# Fitting a nanobody to Structural protein 2

A phenylalanine near the start of Structural protein 2 offers its aromatic ring to a binder. It belongs to a largely helical site where nonpolar side chains mingle with glutamates and lysines. The binder here is a 125-residue nanobody.

Target sequence: MKKEDFKFDFKALERMEDNGIYFGDLNERDYHSLALFFWACSPKYTLDEILGALIGGLLPVTVAELMEQLVDETKKAIALTAKK

Starting nanobody: QVQLVESGGGSVQAGGSLRLSCAASGSTSSIVVFGWFRQAPGKEREGVAALITGIGSTYYADSVKGRFTVSLDNAKNTVYLQMNSLKPEDTALYYCAAYSPSGGDRPYGDLFNYWGQGTQVTVSA

This is the structural model for those sequences.
Amino acid sequence: MKKEDFKFDFKALERMEDNGIYFGDLNERDYHSLALFFWACSPKYTLDEILGALIGGLLPVTVAELMEQLVDETKKAIALTAKK
Amino acid sequence: QVQLVESGGGSVQAGGSLRLSCAASGSTSSIVVFGWFRQAPGKEREGVAALITGIGSTYYADSVKGRFTVSLDNAKNTVYLQMNSLKPEDTALYYCAAYSPSGGDRPYGDLFNYWGQGTQVTVSA
């Protein structure tokens, strides 16, 4: 698994909600929710591959790193919305 | 559906302070980003501040950094904009906005699905 294959952008948020995982309800104690979160950030990999990597401690990215990506996406969106 | 209602606008002398409020109602648990925007007559709308729910990360336009603070009261579903050291250049109609993934697909640049009606801030020299 490559770090660059994981993106937490607004499309990832859409994939989360399509699968019943809401941003405000993320629970770090729930491996199913965590696996869906990382899977939503990486459409290249299957949920089974993500879950196996999560359990094995082999994921190339952390929750904190992905949250920083959402911050960057939000900054970009603010700039574009303001230009309008 | 989310509804946003701004309040707290008014007139103040330069150097003064105001606190704007934005009360959110409806499906508020789906909101990921709150934003504050402003628009003066004859000017383009400008992003002022934003807050990502849950993690609490904030963004500020350079023109307001150090003077404005955005915050969220989760219990009241209310976002605040504390505006200190106000300048005449801060005179504008201030809008609260919110992004929710469940608000439908949006073109990039139209991220914010929900908008308030705005509250006027006037800063006299």

All structures and outcomes below are computed predictions, not measurements. Numbering runs sequentially along each chain rather than following an antibody scheme. Each trial modifies the current lead, the best design so far.

## Trial 1

Is the interaction with the target likely to be reinforced by F112Y?

Result: No, it is likely to be severely undermined. In the binder's CDR3 loop, Phe112 rests against target Ile78 and Thr81. With tyrosine, the nanobody cannot be placed reliably. The added hydroxyl may be costly to bury without a hydrogen-bond partner.

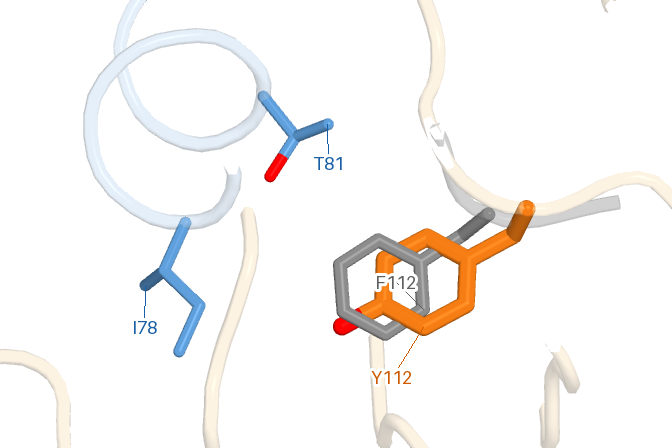
F112Y beside target Ile78 and Thr81, with the old side chain gray, the new one orange and target residues blue. These views use one predicted model apiece and draw its polar contacts as dashes; only those that persist from model to model count as bonds in the text.

## Trial 2

Would I52L/P101A leave the nanobody binding any differently from the current lead?

Result: Yes, it is predicted to bind more weakly. In CDR2, Ile52 meets target Phe23, Leu70, Val71 and Thr74, and leucine loses Phe23. In CDR3, Ala101 keeps proline's contacts with target Leu13 and Glu17, while binder Ser30 gains a hydrogen bond to that glutamate. Leucine's different branching may matter, but either replacement could be responsible.

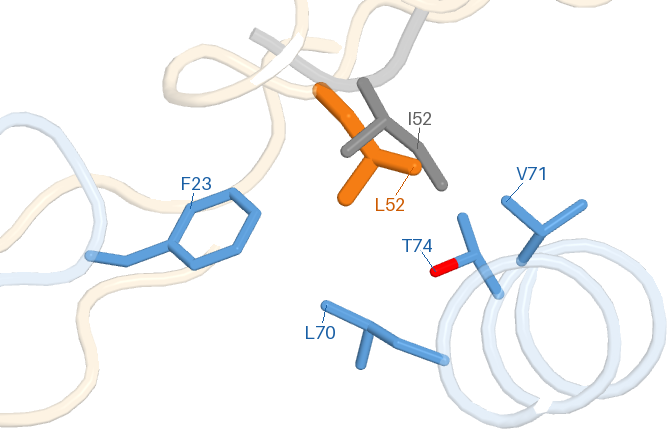
I52L with target Phe23, Leu70, Val71 and Thr74.

## Trial 3

Is Y108F an upgrade over the current lead for binding?

Result: No, it is a predicted sideways move. Neither ring at this CDR3 position holds a steady contact with the target, so the hydroxyl probably contributes little.

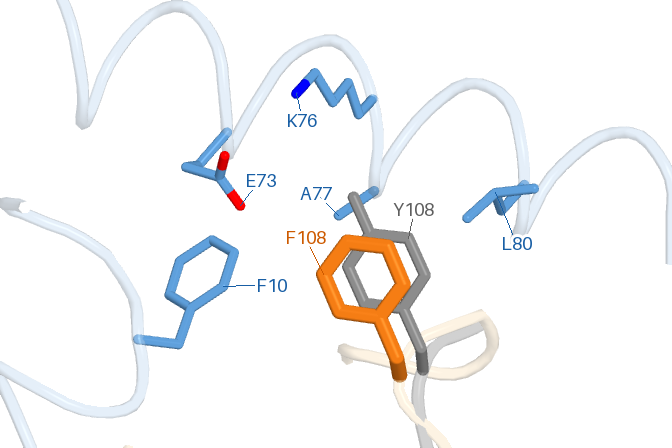
Y108F with target Phe10, Glu73, Lys76, Ala77 and Leu80.

## Trial 4

Does Y108S/F112L strengthen or weaken the complex?

Result: It does neither, as modelled. Binder Ser108 grazes target Lys84, where tyrosine had no steady partner. Binder Leu112 only brushes target Ile78 and gives up Thr81. A smaller nonpolar side chain thus seems tolerable at 112, at least in this pairing.

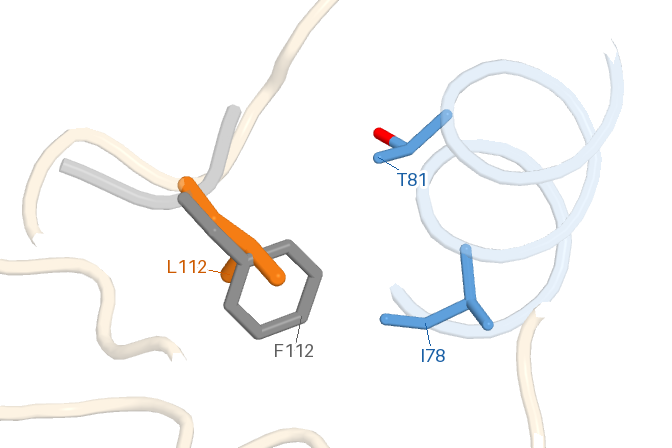
F112L with target Ile78 and Thr81.

## Trial 5

Is I52F likely to reinforce the interaction?

Result: No, it is expected to undermine it badly. No dependable binding arrangement emerges. The space that isoleucine fills among target Phe23, Leu70, Val71 and Thr74 may be too tight for a ring, even a hydrophobic one.

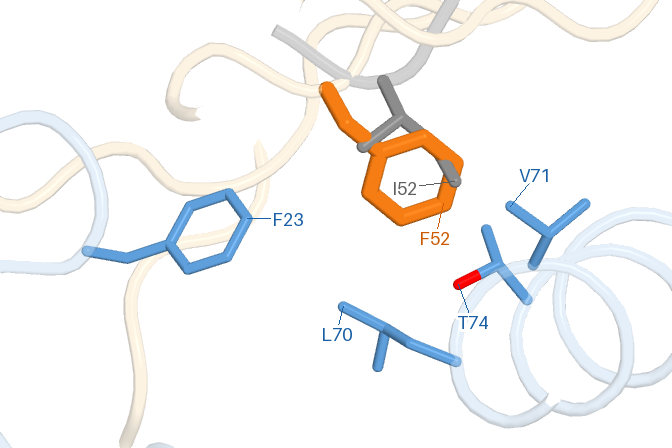
I52F with target Phe23, Leu70, Val71 and Thr74.

## Trial 6

Would S30R change how the nanobody binds?

Result: Yes, it is predicted to bind more strongly. In CDR1, Ser30 scarcely reaches target Glu17. Arginine forms a salt bridge with it and lies against target Tyr22. Its length and positive charge plausibly suit this acidic and aromatic patch. S30R is carried forward into the current lead.

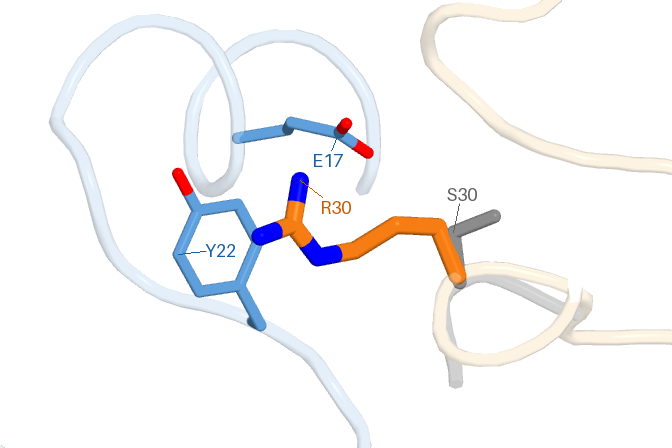
S30R with target Glu17 and Tyr22.

## Trial 7

Is P101Y an upgrade for binding?

Result: No, it is a predicted downgrade. Tyrosine keeps proline's contacts with target Leu13, Glu14 and Glu17, but the surroundings shift. Binder Ile55, Asp105 and Tyr108 pick up target Phe23, Lys11 and Phe10, respectively. Meanwhile, binder Val32 loses target Phe23, and binder Arg106 loses its salt bridge to target Glu14. Proline's rigid ring may help set the shape of CDR3.

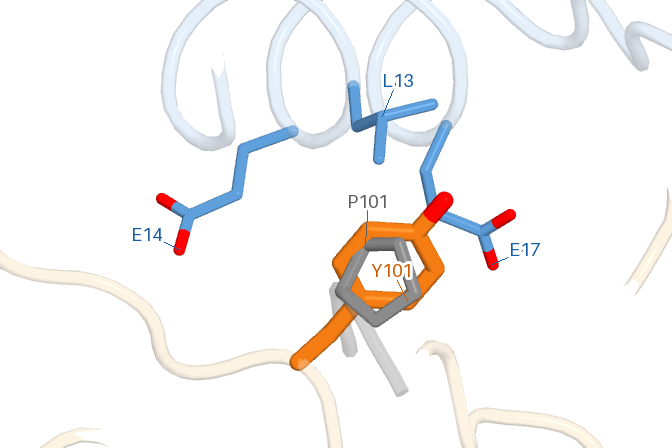
P101Y with target Leu13, Glu14 and Glu17.

## Trial 8

Does V33H/P101Y strengthen or weaken the complex?

Result: It greatly weakens the modelled complex. In the current lead, Val33 of CDR1 sits against target Thr74, and binder Pro101 against target Leu13, Glu14 and Glu17. The variant has no trustworthy placement. Since P101Y alone does less harm, the larger, more polar histidine probably adds to the damage.

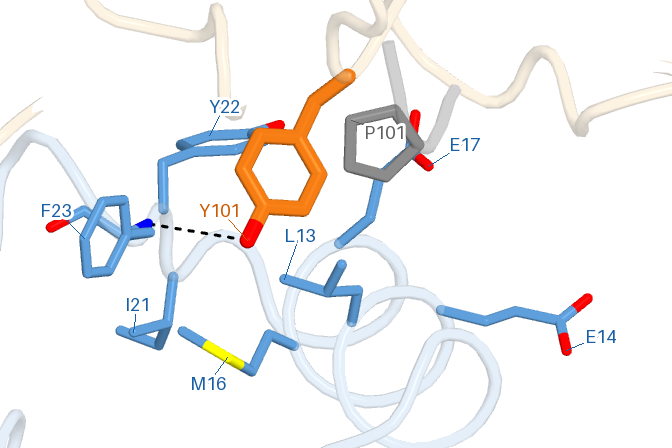
P101Y with target residues including Leu13, Glu14, Glu17 and Phe23.

## Trial 9

Is the interaction likely to be reinforced by P101H?

Result: No, it is likely undermined. Histidine retains target Glu14 but lets go of Leu13 and Glu17. Binder Arg106 again loses its salt bridge, although binder Tyr108 gains target Phe10 and Glu73. Compact proline appears to fit here better than an aromatic side chain.

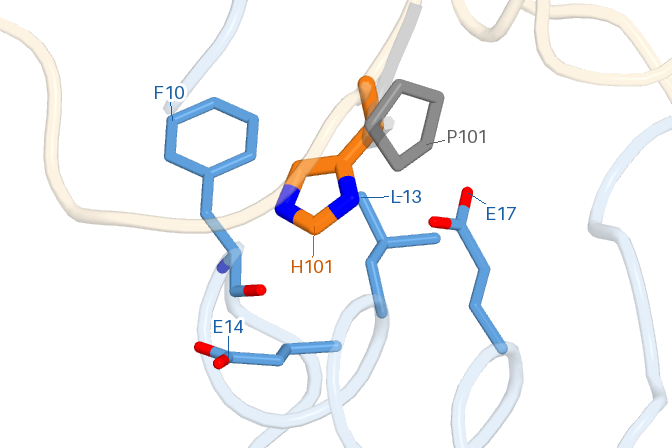
P101H with target Phe10, Leu13, Glu14 and Glu17.

## Trial 10

Would Y59A leave the nanobody binding any differently?

Result: Yes, more strongly, according to the prediction. In CDR2, Tyr59 leans on target Lys75 and Ile78, while alanine keeps only Lys75. Binder Tyr99 gains a hydrogen bond to target Glu14, yet binder Arg30 loses its salt bridge, and binder Val33 and Phe112 lose target Thr74 and Ile78, respectively. These contacts do not readily explain the gain. Y59A joins the current lead.

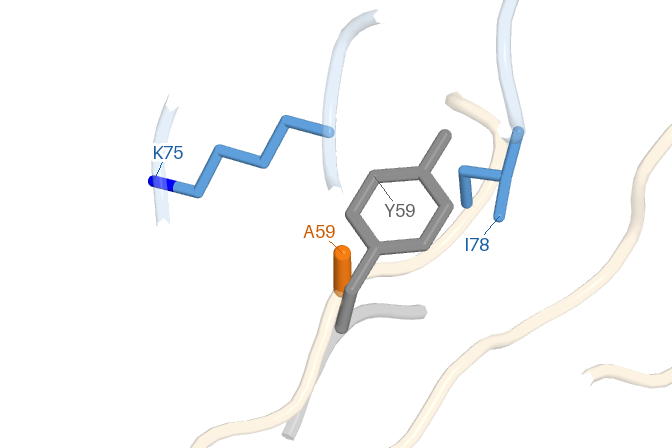
Y59A with target Lys75 and Ile78.

## Trial 11

Is A59E/D110N an upgrade over the current lead?

Result: No, it computes as a sideways move. Binder Glu59 keeps target Lys75 and adds Val71, but binder Lys65 now approaches the similarly charged Lys75, perhaps offsetting any benefit. In CDR3, residue 110 skims target Ala82 as either aspartate or asparagine.

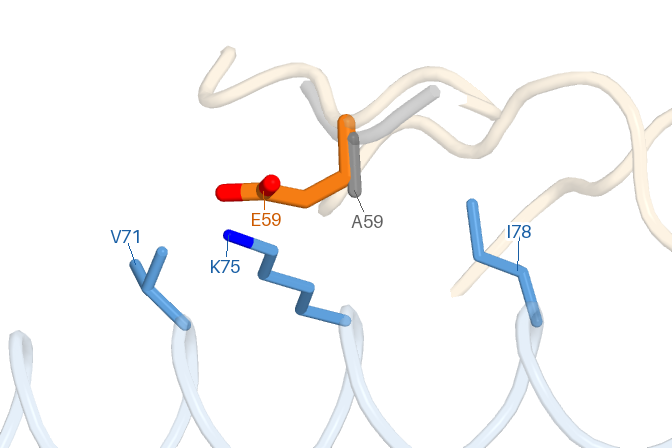
A59E with target Val71, Lys75 and Ile78.

## Trial 12

Does A59K strengthen or weaken the complex?

Result: It is predicted to weaken it sharply. Binder residue 59 trades target Lys75 for Val71, and framework Arg45 comes close to target Lys84. Repulsion between positive charges may outweigh the contacts that binder Val32 and Val33 regain with target Leu13 and Thr74.

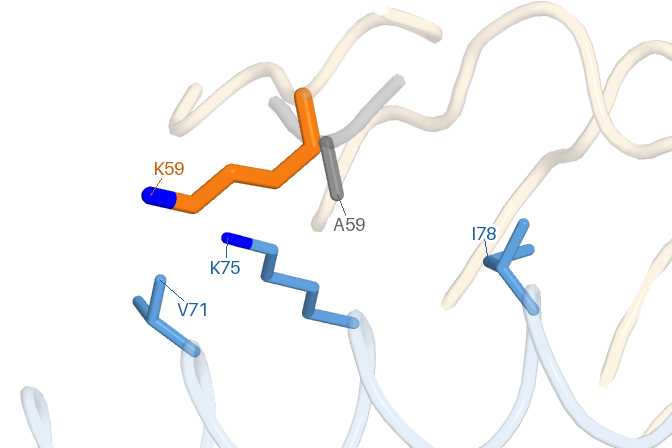
A59K with target Val71, Lys75 and Ile78.

## Trial 13

Is L111S likely to reinforce the interaction?

Result: No, it likely leaves it as is. In CDR3, Leu111 lies against target Phe10 and Ala77, whereas serine merely grazes Thr81. Gains elsewhere may compensate: binder Arg30 recovers its salt bridge to target Glu17, and binder Val32 and Val33 meet target Leu13 and Phe10. The current lead keeps leucine.

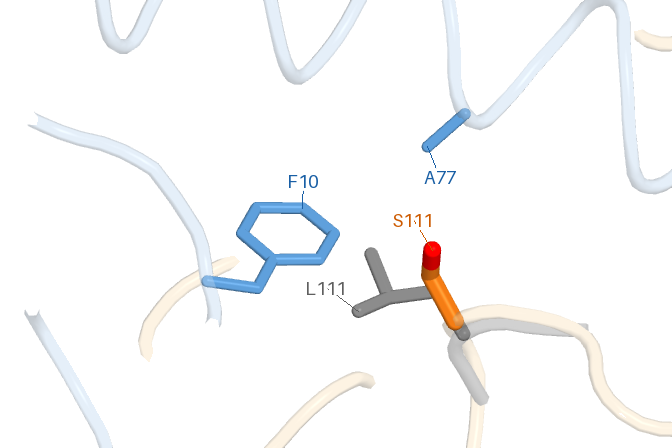
L111S with target Phe10 and Ala77.

## Trial 14

Would G104Y/Y108L make any difference to binding?

Result: Yes, stronger binding is predicted. Neither CDR3 position previously held a steady contact. Now Leu108 nestles among target Phe10, Lys76, Ala77 and Leu80, with a backbone hydrogen bond to Thr81, while binder Tyr104 just brushes target Glu14.

Elsewhere, binder Arg30 regains its salt bridge. Target Phe10 gains binder Val33 but loses a backbone hydrogen bond from binder Tyr99. Target Glu14 exchanges binder Pro101 and Arg106 for the backbone of binder Ser102. Leucine's fit to a mostly nonpolar patch is a plausible cause, but neither replacement is tested alone. Both enter the current lead.

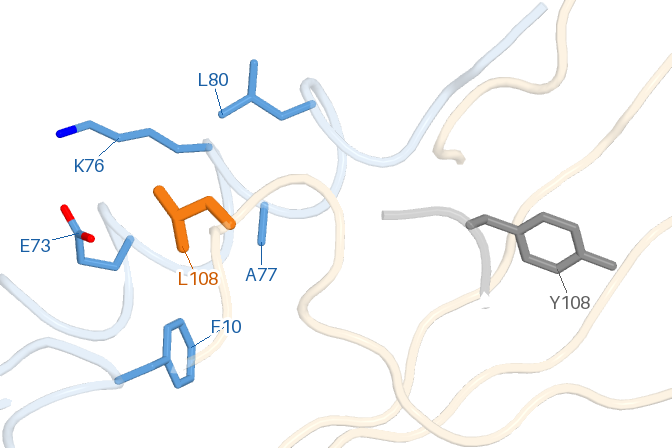
Y108L with target Phe10, Glu73, Lys76, Ala77 and Leu80, the old binder superimposed on the new pose.

## Trial 15

Is G103Q/F112R an upgrade for binding?

Result: No, it is a steep predicted downgrade. In the current lead, the backbone of CDR3 Gly103 hydrogen-bonds to target Glu14, and binder Phe112 covers target Ile78 and Thr81. The variant yields no convincing complex. Burying a charge at 112 could be responsible, as could losing glycine's backbone freedom.

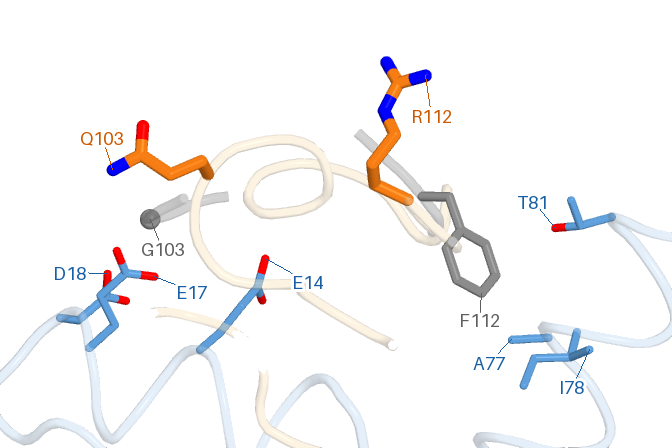
G103Q/F112R with target Glu14, Glu17, Asp18, Ala77, Ile78 and Thr81.

## Trial 16

Does S102T strengthen or weaken the complex?

Result: It is expected to do neither. This CDR3 residue hydrogen-bonds to target Glu14 through its backbone in both versions, which probably makes the extra methyl group unimportant. Serine stays.

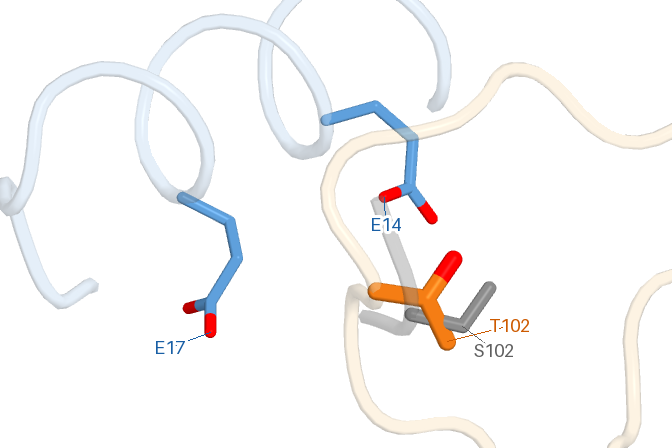
S102T with target Glu14 and Glu17.

## Trial 17

Is the interaction likely to be reinforced by I55Q?

Result: No, it is likely unchanged. In CDR2, Ile55 rests on target Met67, whereas glutamine makes only glancing contact with target Glu28. New framework contacts may balance the loss: Arg45 hydrogen-bonds to the backbone of target Ala82 and lies along Lys83, and binder Gly47 pairs backbones with target Ile78. Isoleucine stays.

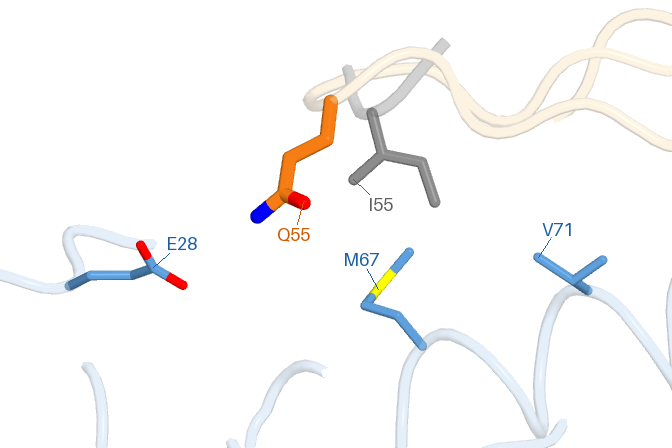
I55Q with target Glu28, Met67 and Val71.

## Trial 18

Would R30S/I52R leave the nanobody binding any differently?

Result: Yes, far more weakly in the prediction. The variant cannot be positioned with confidence. It removes the arginine that engages target Glu17 and Tyr22, and puts a long, charged side chain where isoleucine meets target Phe23, Leu70, Val71 and Thr74. Earlier trials suggest that both replacements hurt, though their shares are unknown.

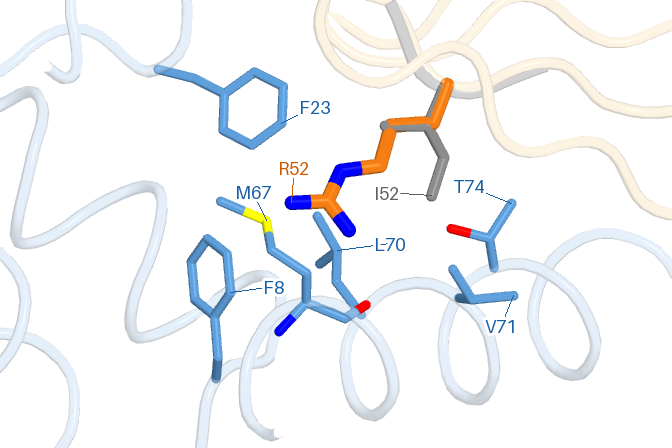
I52R with target Phe8, Phe23, Met67, Leu70, Val71 and Thr74, the variant superimposed on the earlier design's pose.

## The final design

The best design overall is the one from trial 14. It carries S30R/Y59A/G104Y/Y108L, has a confidently modelled interface and is predicted to bind far better than the starting nanobody.

Final sequence: QVQLVESGGGSVQAGGSLRLSCAASGSTSRIVVFGWFRQAPGKEREGVAALITGIGSTAYADSVKGRFTVSLDNAKNTVYLQMNSLKPEDTALYYCAAYSPSGYDRPLGDLFNYWGQGTQVTVSA

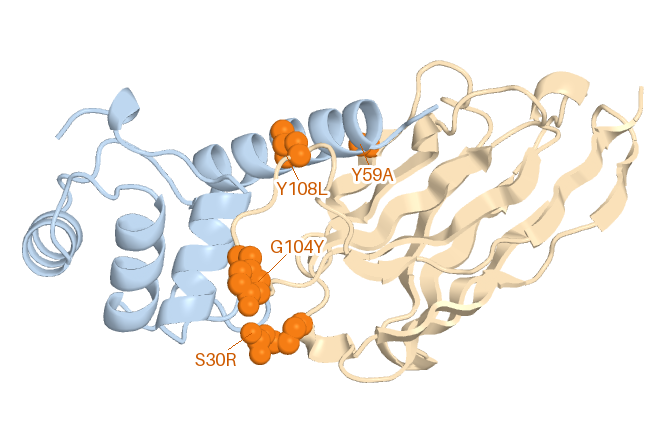
The whole final complex, with the target pale blue, the binder pale orange and side chains that differ from the start as orange spheres.

## What this target wants from a binder

The predictions favor nonpolar side chains that match the shape of the site. Binder Ile52 fits among target Phe23, Leu70, Val71 and Thr74. Binder Leu108, introduced together with Tyr104, covers the patch around target Phe10 and Ala77. Binder Phe112 and framework Phe37 meet target Ile78 and Thr81, and leucine appears acceptable at 112.

Near the target's Glu14 and Glu17, the predictions favor a binder with arginine at 30, proline at 101 and backbone hydrogen bonds from 102 and 103. Beside target Lys75, they favor alanine over tyrosine at binder position 59, with glutamate apparently tolerated. Binder positions 55 and 111 accept the polar replacements tried, without benefit.

They argue against giving the binder a bulky ring at 52, an aromatic residue at 101, tyrosine at 112 or lysine at 59. Arginine at 52 or 112 and histidine at 33 also look unfavorable, although that evidence comes only from paired replacements.